# Nanobody variants against a baseplate assembly protein

The target was a baseplate assembly protein from Pseudomonadota.

Target sequence: MNAIADLRRRLDNMIRSGTIAEVDHGDPAQGRLPCCRVKTGAITTGWLHFFTCRAGSTNEWSPVSVGEQCTILSPSGELAQGQVLVGLYSEANPPCSNSPDVHRVEWANGDFLEHNAATGALTLQCSGPVSINGSRIDLN

Starting nanobody, numbered sequentially rather than by an antibody scheme: QLQLVESGGGLVQAGGSLRLSCTASGSAFGMGWFRQGPGKEREFVAVIYIPSGITYYVDSVKGRFTISRDNAKNTLYLQMNSLKSEDTAVYYCAARGPDSREFDYWGKGTRVTVSS

This is the structural model for those sequences.
């Protein structure tokens, strides 16, 4: 066994780029938690967990999508132990803005929420119903 | 083929404790326990994901049951405390393979009876 070759292999595997190949959104009632498989180089991984922004007392659901660019973080270079991070723009999933003044979330159907710091404008564009519920709503 | 062999079932009085074991012949992404009570459908009980160690439980057993795994022995455990008559069931060890969407591997089950 060549120890230097094994160390190089592990180093190469600690951080790998890839694309999301398959997504399982889970079913907690059946013991299935969300996970994905990643195509990286010539291989497709087994199931790996993917990050969300928060998964604690504040809990966000924003799952990864097939074809999305990702990075696999693999402790000790063991790819089967990998965890998947997304958020890189690509030609397949280009940025939805190029303005430094804009914060925008665009959904797959083209609906969006956008704030423009240059004008102060807040825009919510929805093709479906919008529901706003509170104990009190104050409008100017 | 992943083979799963359960052990540790038996008769216990309500309020008592019991520990189930499951030995696996190979690697899995997740391993867990399901149970089927008399006249009921099989239901999820607990799962541990490998190697992350992330666990999840059905609400009815939270705080009473603890799932754990001995990586060196490739053995899954379910520690069941404060047992109730409702916990009477056949308990199945199940596994989700590294590329399986479902829990596709199942043991034959071990019977747990909780007497009042």
């Amino acid at each position: 066994m060549n120890a230097i070759a094994d160390l190089r292999r592990r180093l190469d595997n600690m951080i790998r780029s890839g694309t999301i190949a398959e997504v399982d959104h889970g079913d907690p009632a059946q013991g299935r938690l969300p996970c994905c498989r990643v195509k990286t180089g010539a291989i497709t991984t087994g199931w790996l967990h993917f990050f969300t922004c928060r998964a604690g007392s504040t809990n966000e659901w924003s799952p990864v999508s097939v074809g999305e660019q990702c990075t696999i973080l693999s402790p000790s270079g063991e790819l089967a132990q990998g965890q998947v991070l997304v958020g890189l723009y690509s030609e397949a999933n280009p940025p939805c803005s190029n303005s430094p003044d804009v914060h925008r979330v665009e959904w797959a159907n083209g609906d969006f929420l956008e704030h423009n710091a240059a004008t102060g404008a807040l825009t919510l564009q929805c093709s479906g119903p919008v529901s706003i519920n509170g104990s009190r709503i104050d409008l100017n | 083929q992943l083979q799963l062999v359960e052990s540790g079932g038996g008769l216990v009085q309500a309020g008592g404790s019991l520990r189930l074991s499951c030995t696996a012949s190979g690697s899995a992404f997740g391993m867990g326990w399901f149970r089927q009570g008399p006249g009921k459908e099989r239901e999820f009980v607990a799962v541990i994901y490998i190697p992350s160690g992330i666990t999840y439980y059905v609400d009815s057993v939270k705080g009473r049951f603890t799932i754990s795994r001995d990586n060196a022995k490739n053995t899954l455990y379910l520690q069941m405390n404060s047992l109730k008559s409702e916990d009477t069931a056949v308990y199945y060890c199940a596994a989700r393979g590294p590329d399986s969407r479902e829990f596709d591997y199942w043991g034959k089950g071990t019977r747990v009876t909780v007497s009042s």

Every structure and every effect on binding described here was computed, not measured.

## Serine 100 to methionine

The serine 100 to methionine mutant showed greatly reduced predicted binding. Ser100, in the nanobody's CDR3 loop, had hydrogen-bonded through its backbone to target Trp47, whereas the mutant could not be placed reliably. Since that bond involved the main chain, the longer side chain may have crowded or reshaped the loop. The starting design remained the template.

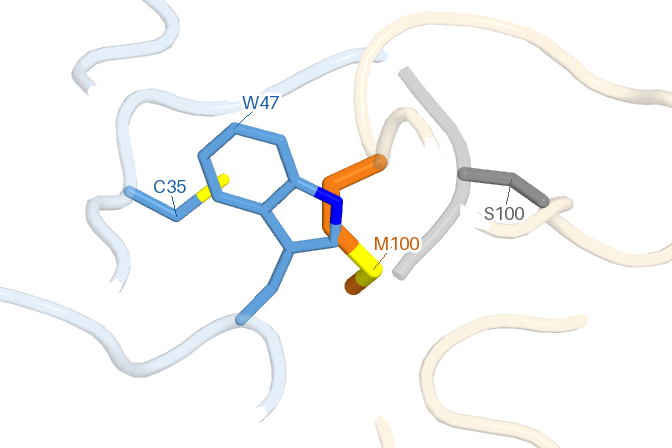
Serine 100 (gray) to methionine (orange), overlaid on the template's pose, with target Cys35 and Trp47 in blue. Each close-up shows one of several predicted models, with close polar atoms joined by dashes; the text goes by what most predictions agree on, which may be fewer bonds.

## Isoleucine 54 to asparagine

Grafting isoleucine 54 to asparagine onto the template greatly loosened its modelled grip. Ile54, in CDR2, had rested against His49 in a target loop, and with asparagine no dependable complex emerged. A polar amide was perhaps a poor substitute for a branched hydrocarbon at a partly covered site.

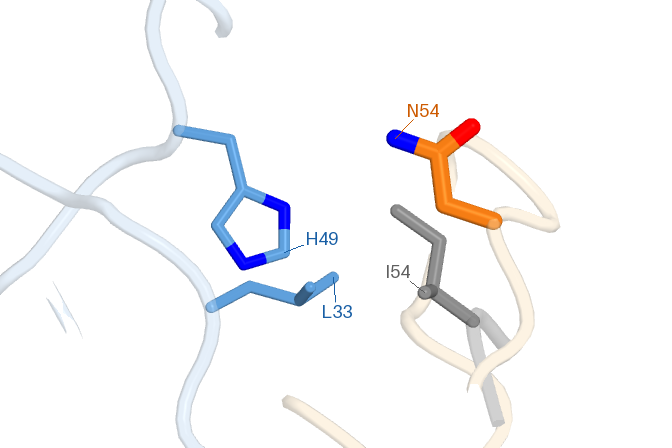
Isoleucine 54 to asparagine, beside target Leu33 and His49.

## Arginine 101 to tyrosine

Incorporating arginine 101 to tyrosine sharply reduced predicted affinity. From CDR3, Arg101 had reached a target strand, forming salt bridges with Glu22 and Asp24 and a hydrogen bond to the Val23 backbone, while its own backbone bonded to target Arg32. The mutant had no trustworthy binding mode, plausibly because a neutral ring could not complement that acidic patch.

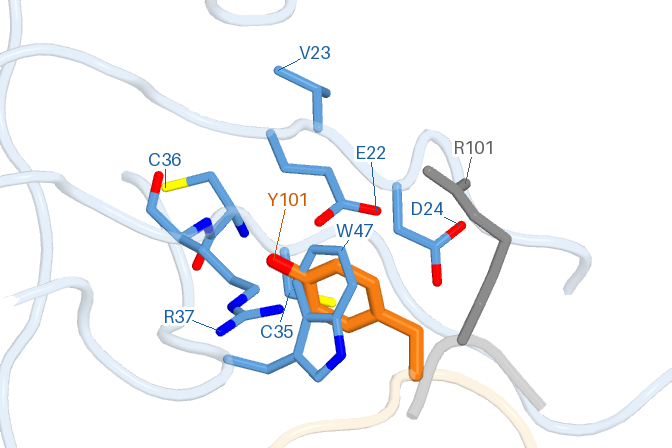
Arginine 101 to tyrosine, overlaid on the template's pose, with target residues including Glu22, Val23, Asp24 and Trp47.

## Arginine 101 to proline

Arginine 101 to proline: a worse binder, by prediction. Proline offered neither a charge for target Glu22 and Asp24 nor a backbone NH, and the nanobody's placement again became uncertain. The penalty was smaller than with tyrosine, a difference the contacts did not explain.

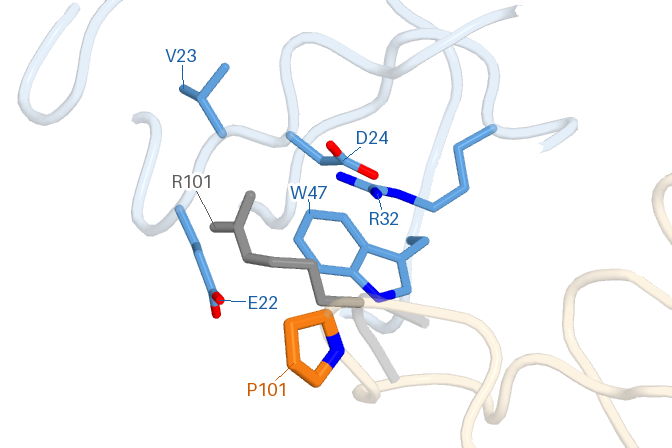
Arginine 101 to proline, with target Glu22, Val23, Asp24, Arg32 and Trp47.

## Proline 51 to glycine

In the computational screen, proline 51 to glycine was predicted to strengthen binding. Pro51 in CDR2 had leaned on Gln81 in a target loop. Glycine only grazed that residue, and the nanobody's Ile54 also lost its close fit against target His49. Lost contacts could hardly account for a gain, though a more flexible backbone may have let the loop settle better. This mutant became the template.

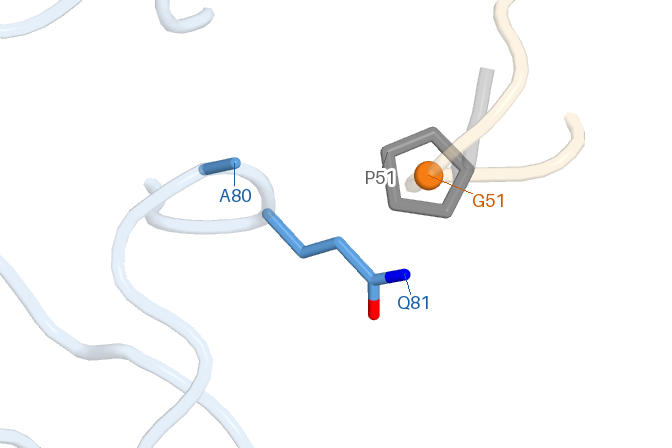
Proline 51 to glycine, near target Ala80 and Gln81.

## Arginine 101 to aspartate

The arginine 101 to aspartate mutant showed much weaker computed binding. In the new template, Arg101 had paired with target Glu22, kept its hydrogen bonds to Val23 and Arg32, and lain against Trp47. Aspartate yielded no reliable complex. It shortened the side chain and reversed its charge, probably turning attraction to the acidic strand into repulsion.

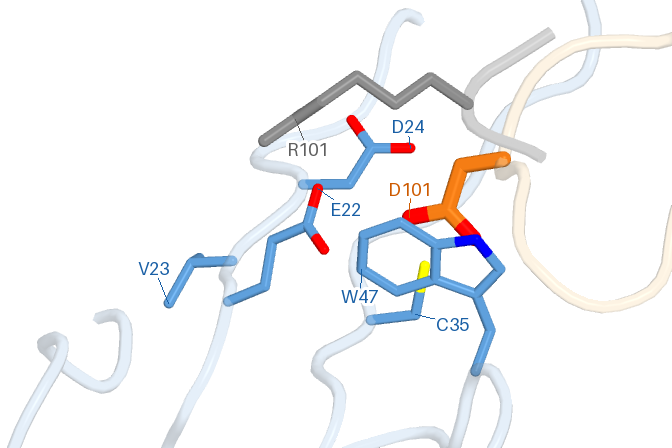
Arginine 101 to aspartate, overlaid on the template's pose, with target Glu22, Val23, Asp24, Cys35 and Trp47.

## Tyrosine 49 to tryptophan

Putting tyrosine 49 to tryptophan into the template severely loosened its predicted hold. Tyr49, near the start of CDR2, had hydrogen-bonded to the target backbone at Gly31 and Leu33 while fitting against Leu33 and His49. The mutant could not be positioned with confidence. Tryptophan was still aromatic, but its larger ring system lacked the hydroxyl and presumably could not reproduce that geometry.

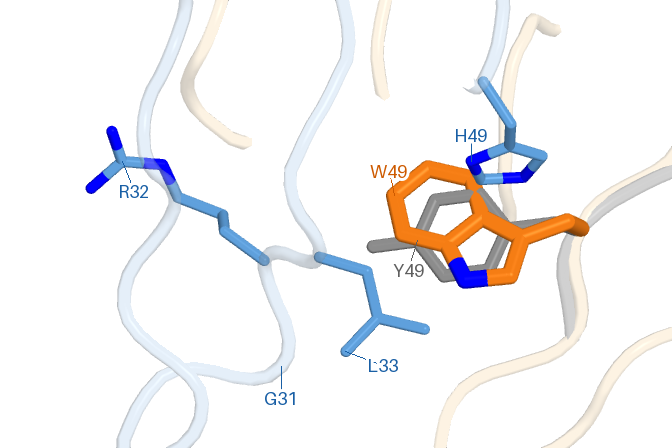
Tyrosine 49 to tryptophan, overlaid on the template's pose, with target Gly31, Arg32, Leu33 and His49.

## Arginine 96 to glutamine

Arginine 96 to glutamine was evaluated for its effect on binding, and the prediction was strongly unfavorable. Arg96 in CDR3 had formed a salt bridge with target Asp24, despite lying near the like charge of target Arg32. With glutamine, the docking became unreliable. The salt bridge was apparently worth more than any relief from repulsion.

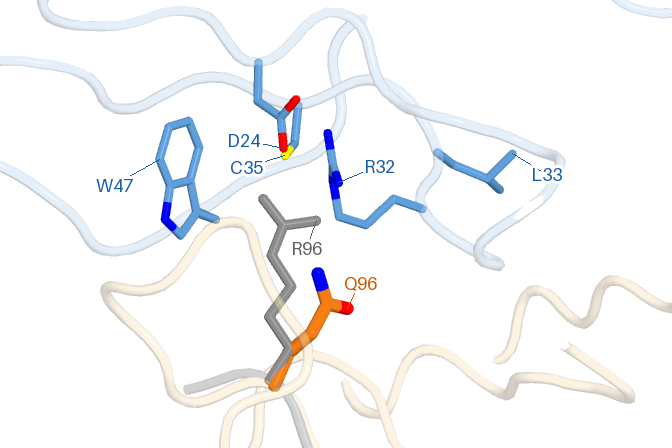
Arginine 96 to glutamine, with target Asp24, Arg32, Leu33, Cys35 and Trp47.

## Phenylalanine 29 to leucine

The phenylalanine 29 to leucine mutant showed reduced predicted binding. Phe29 in CDR1 had nestled among target Cys35, Trp47, Leu48 and His49, whereas leucine only brushed Cys35 and Trp47. The nanobody's Arg96 gained contact with target Arg32, but its Ser100 lost the backbone bond to Trp47. Hydrophobicity alone seemed insufficient without the ring's reach and flat face.

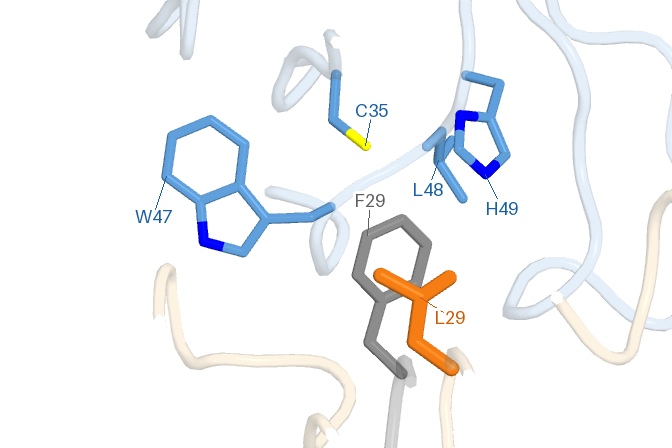
Phenylalanine 29 to leucine, with target Cys35, Trp47, Leu48 and His49.

## Serine 52 to aspartate

Grafting serine 52 to aspartate onto the template improved its modelled grip. Ser52 in CDR2 had scarcely reached target His49 and Gln83. Aspartate hydrogen-bonded to both and also sat snugly against Gln83, on a target strand. The carboxylate's extra reach and ability to accept hydrogen bonds probably suited these polar neighbors. The swap was carried forward, so the template now held Gly51 and Asp52.

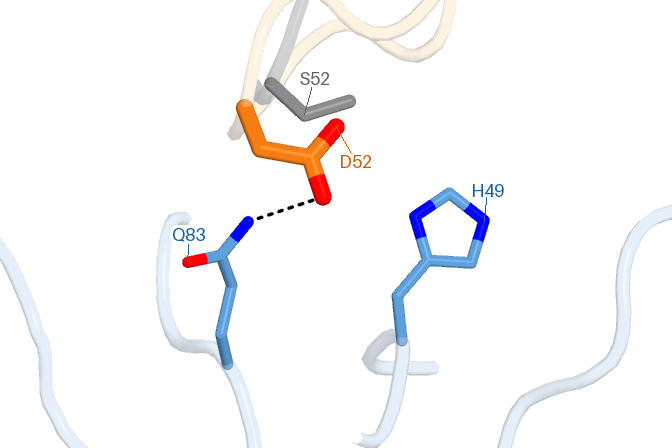
Serine 52 to aspartate, beside target His49 and Gln83.

## Phenylalanine 29 to tyrosine

Incorporating phenylalanine 29 to tyrosine greatly reduced expected affinity. The ring still lay against target Cys35 and Trp47, but a hydrogen bond replaced its packing with His49, and the nanobody's Asp52 lost its snug fit against target Gln83. These modest changes did not readily explain so large a drop. The added hydroxyl may have been costly to accommodate in a tight site.

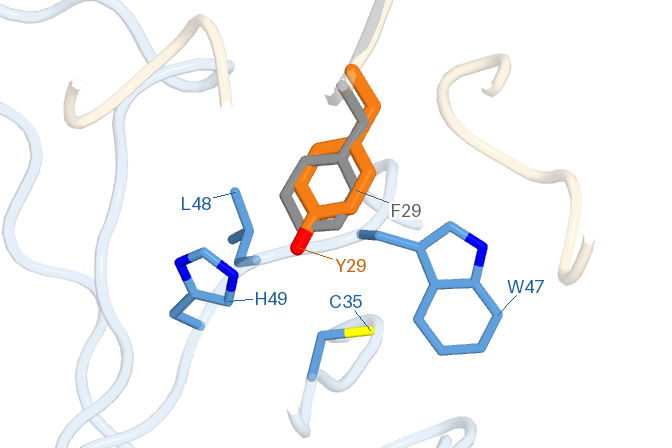
Phenylalanine 29 to tyrosine, with target Cys35, Trp47, Leu48 and His49.

## Phenylalanine 29 to histidine

Phenylalanine 29 to histidine: a poorer binder in the model. Histidine stayed against target Trp47 and His49 and added a hydrogen bond to the Trp47 backbone, but gave up Cys35. Packing also lapsed between the nanobody's Phe44 and target Ala29, and between its Arg101 and target Asp24. The new bond apparently did not make up for a smaller, more polar ring.

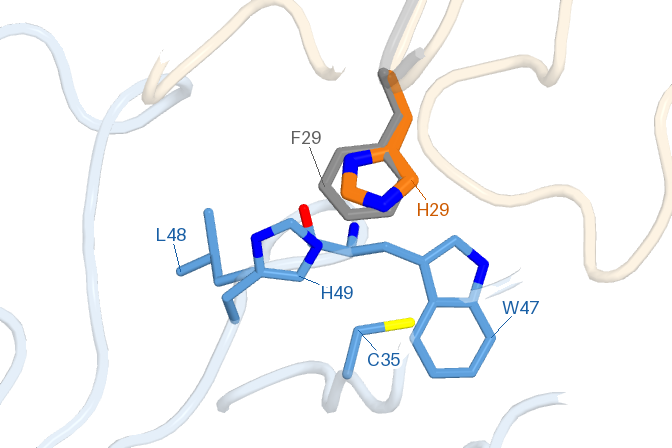
Phenylalanine 29 to histidine, with target Cys35, Trp47, Leu48 and His49.

## Phenylalanine 103 to tyrosine

In the screen, phenylalanine 103 to tyrosine was predicted to leave binding about the same. Either ring, late in CDR3, only skimmed the target loop at Gln30, Gly31 and Arg32. The nanobody's Tyr56 gained contact with target Gly31, while its Phe44 and Asp52 lost packing with target Ala29 and Gln83, respectively. The hydroxyl found no partner on the target, and the template kept phenylalanine.

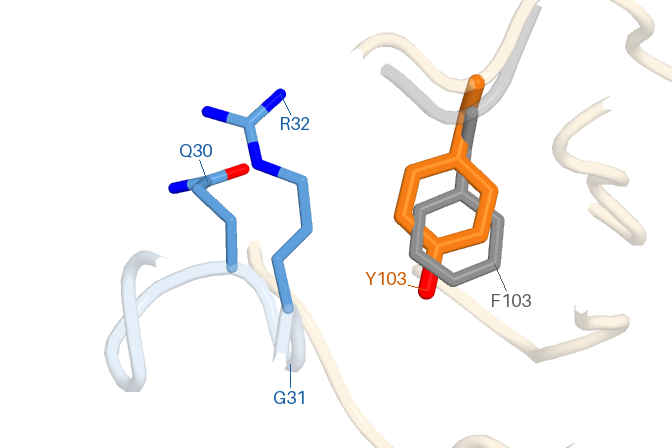
Phenylalanine 103 to tyrosine, near target Gln30, Gly31 and Arg32.

## Tyrosine 49 to serine

Tyrosine 49 to serine was assessed for binding, and the computed verdict was strongly unfavorable. No credible complex remained. Serine kept a hydroxyl, but was probably too short to reach the backbone of target Gly31 and Leu33 or to cover Leu33 and His49. Together with the tryptophan result, this suggested that the site needed tyrosine's particular combination of ring and hydroxyl.

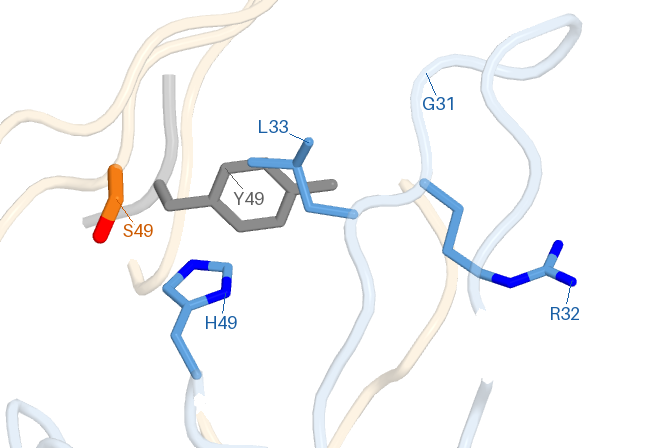
Tyrosine 49 to serine, with target Gly31, Arg32, Leu33 and His49.

## Phenylalanine 103 to leucine

The phenylalanine 103 to leucine mutant showed essentially unchanged predicted binding. Leucine made no persistent target contact, so the ring's light touch on Gln30 through Arg32 seemed dispensable. The nanobody's Tyr56 and Arg96 gained packing with target Gly31 and Trp47, respectively, while its Phe44, Asp52 and Arg101 each lost some. The swap was not kept.

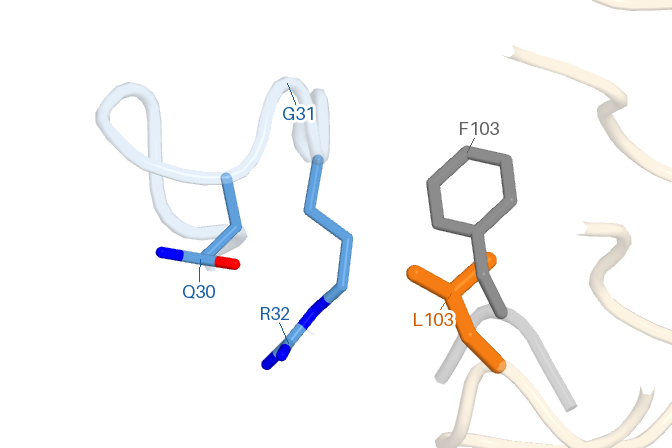
Phenylalanine 103 to leucine, near target Gln30, Gly31 and Arg32.

## Phenylalanine 103 to serine

Introducing phenylalanine 103 to serine into the template greatly loosened its computed grip. The mutant had no dependable placement, which the loss of faint contacts with target Gln30, Gly31 and Arg32 could not explain. Since leucine had been tolerated, hydrophobic bulk here may have supported CDR3 itself, helping to present the nanobody's Arg96 and Arg101.

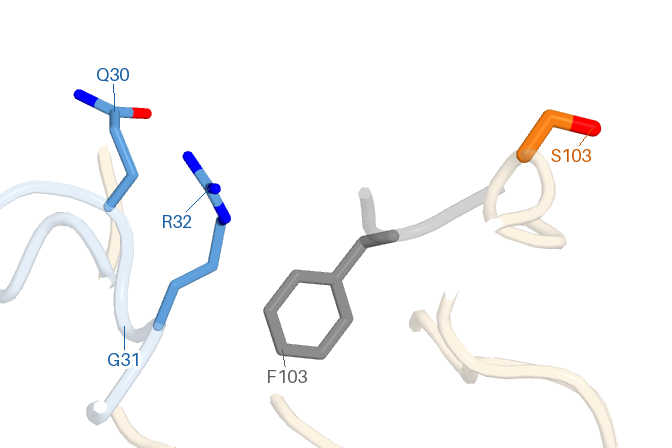
Phenylalanine 103 to serine, overlaid on the template's pose, with target Gln30, Gly31 and Arg32.

## Isoleucine 54 to alanine

Incorporating isoleucine 54 to alanine lowered predicted affinity. In this template, Ile54 had made only glancing contact with target Leu33, His49 and Gln83, and alanine kept just the touch on Leu33. The nanobody's Asp52 lost its hydrogen bond and packing with target Gln83, and its Phe44 drew away from target Ala29. With asparagine also unfavorable earlier, isoleucine's nonpolar bulk seemed to help position CDR2.

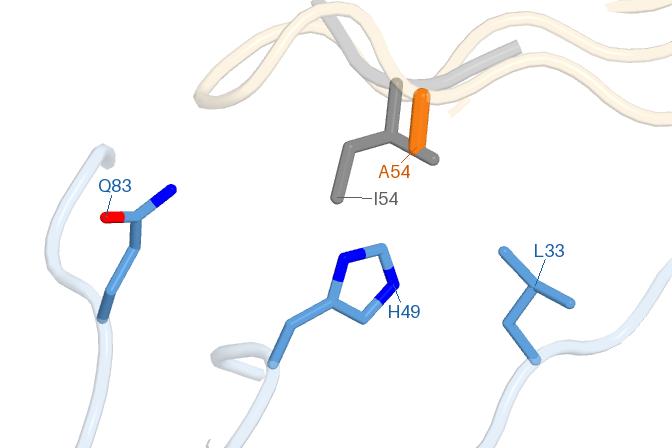
Isoleucine 54 to alanine, with target Leu33, His49 and Gln83.

## Phenylalanine 103 to methionine

Phenylalanine 103 to methionine: no appreciable change in predicted binding. Where the ring had grazed target Gln30 through Arg32, methionine held no lasting contact. The nanobody's Tyr56 and Arg96 settled against target Gly31 and Arg32, respectively, while its Phe44 lost target Ala29. This fitted a supporting role open to several large hydrophobic residues, and the template stayed as it was.

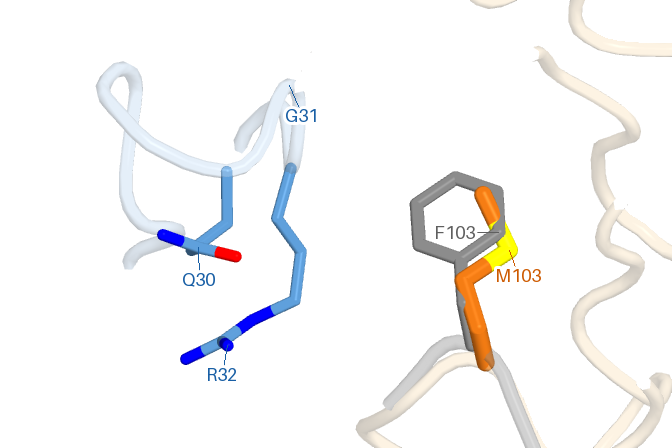
Phenylalanine 103 to methionine, near target Gln30, Gly31 and Arg32.

## Proline 51 to glycine with serine 52 to aspartate

The best design overall combined proline 51 to glycine with serine 52 to aspartate. It was predicted to bind far better than the starting nanobody, and its interface was modelled with confidence.

Final sequence: QLQLVESGGGLVQAGGSLRLSCTASGSAFGMGWFRQGPGKEREFVAVIYIGDGITYYVDSVKGRFTISRDNAKNTLYLQMNSLKSEDTAVYYCAARGPDSREFDYWGKGTRVTVSS

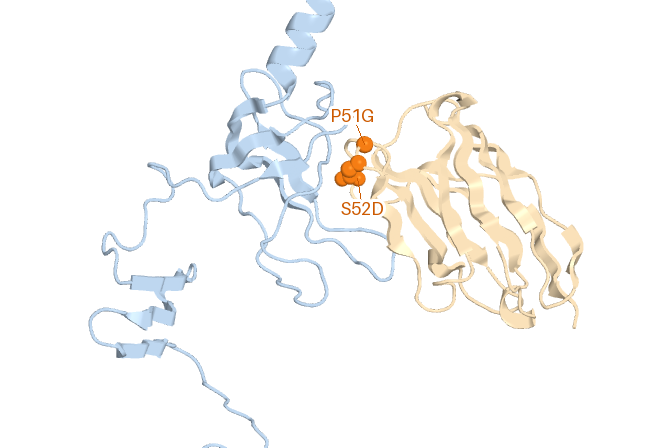
The whole final complex, with the target pale blue, the nanobody pale orange, and the changed residues Gly51 and Asp52 as orange spheres.

## What the target wanted from a binder

The predictions favored arginines at nanobody positions 96 and 101, facing the target's acidic strand at Glu22 and Asp24. They also favored Tyr49, bonded to the backbone of target Gly31 and Leu33, and Phe29, set against target Cys35, Trp47 and His49. Every replacement tried at these positions weakened predicted binding, aromatic ones included.

In CDR2, the preferred combination was a flexible glycine at 51, a hydrogen-bond-accepting aspartate at 52 for target His49 and Gln83, and a bulky nonpolar isoleucine at 54. In the final model's CDR3, the backbone of Pro98, Asp99 and Ser100 bonded to target Trp47, and Asp99 formed a salt bridge with target Arg37. The nanobody's Phe44, Val47 and Tyr56 covered the target loop from Pro28 to Leu33, although these, like Pro98 and Asp99, were never varied.

Nanobody position 103 accepted phenylalanine, tyrosine, leucine or methionine, but not serine. The predictions argued against removing either arginine's charge, placing a long methionine at 100, altering the rings at 29 and 49, or putting small residues at 54 and 103, however lightly those positions touched the target.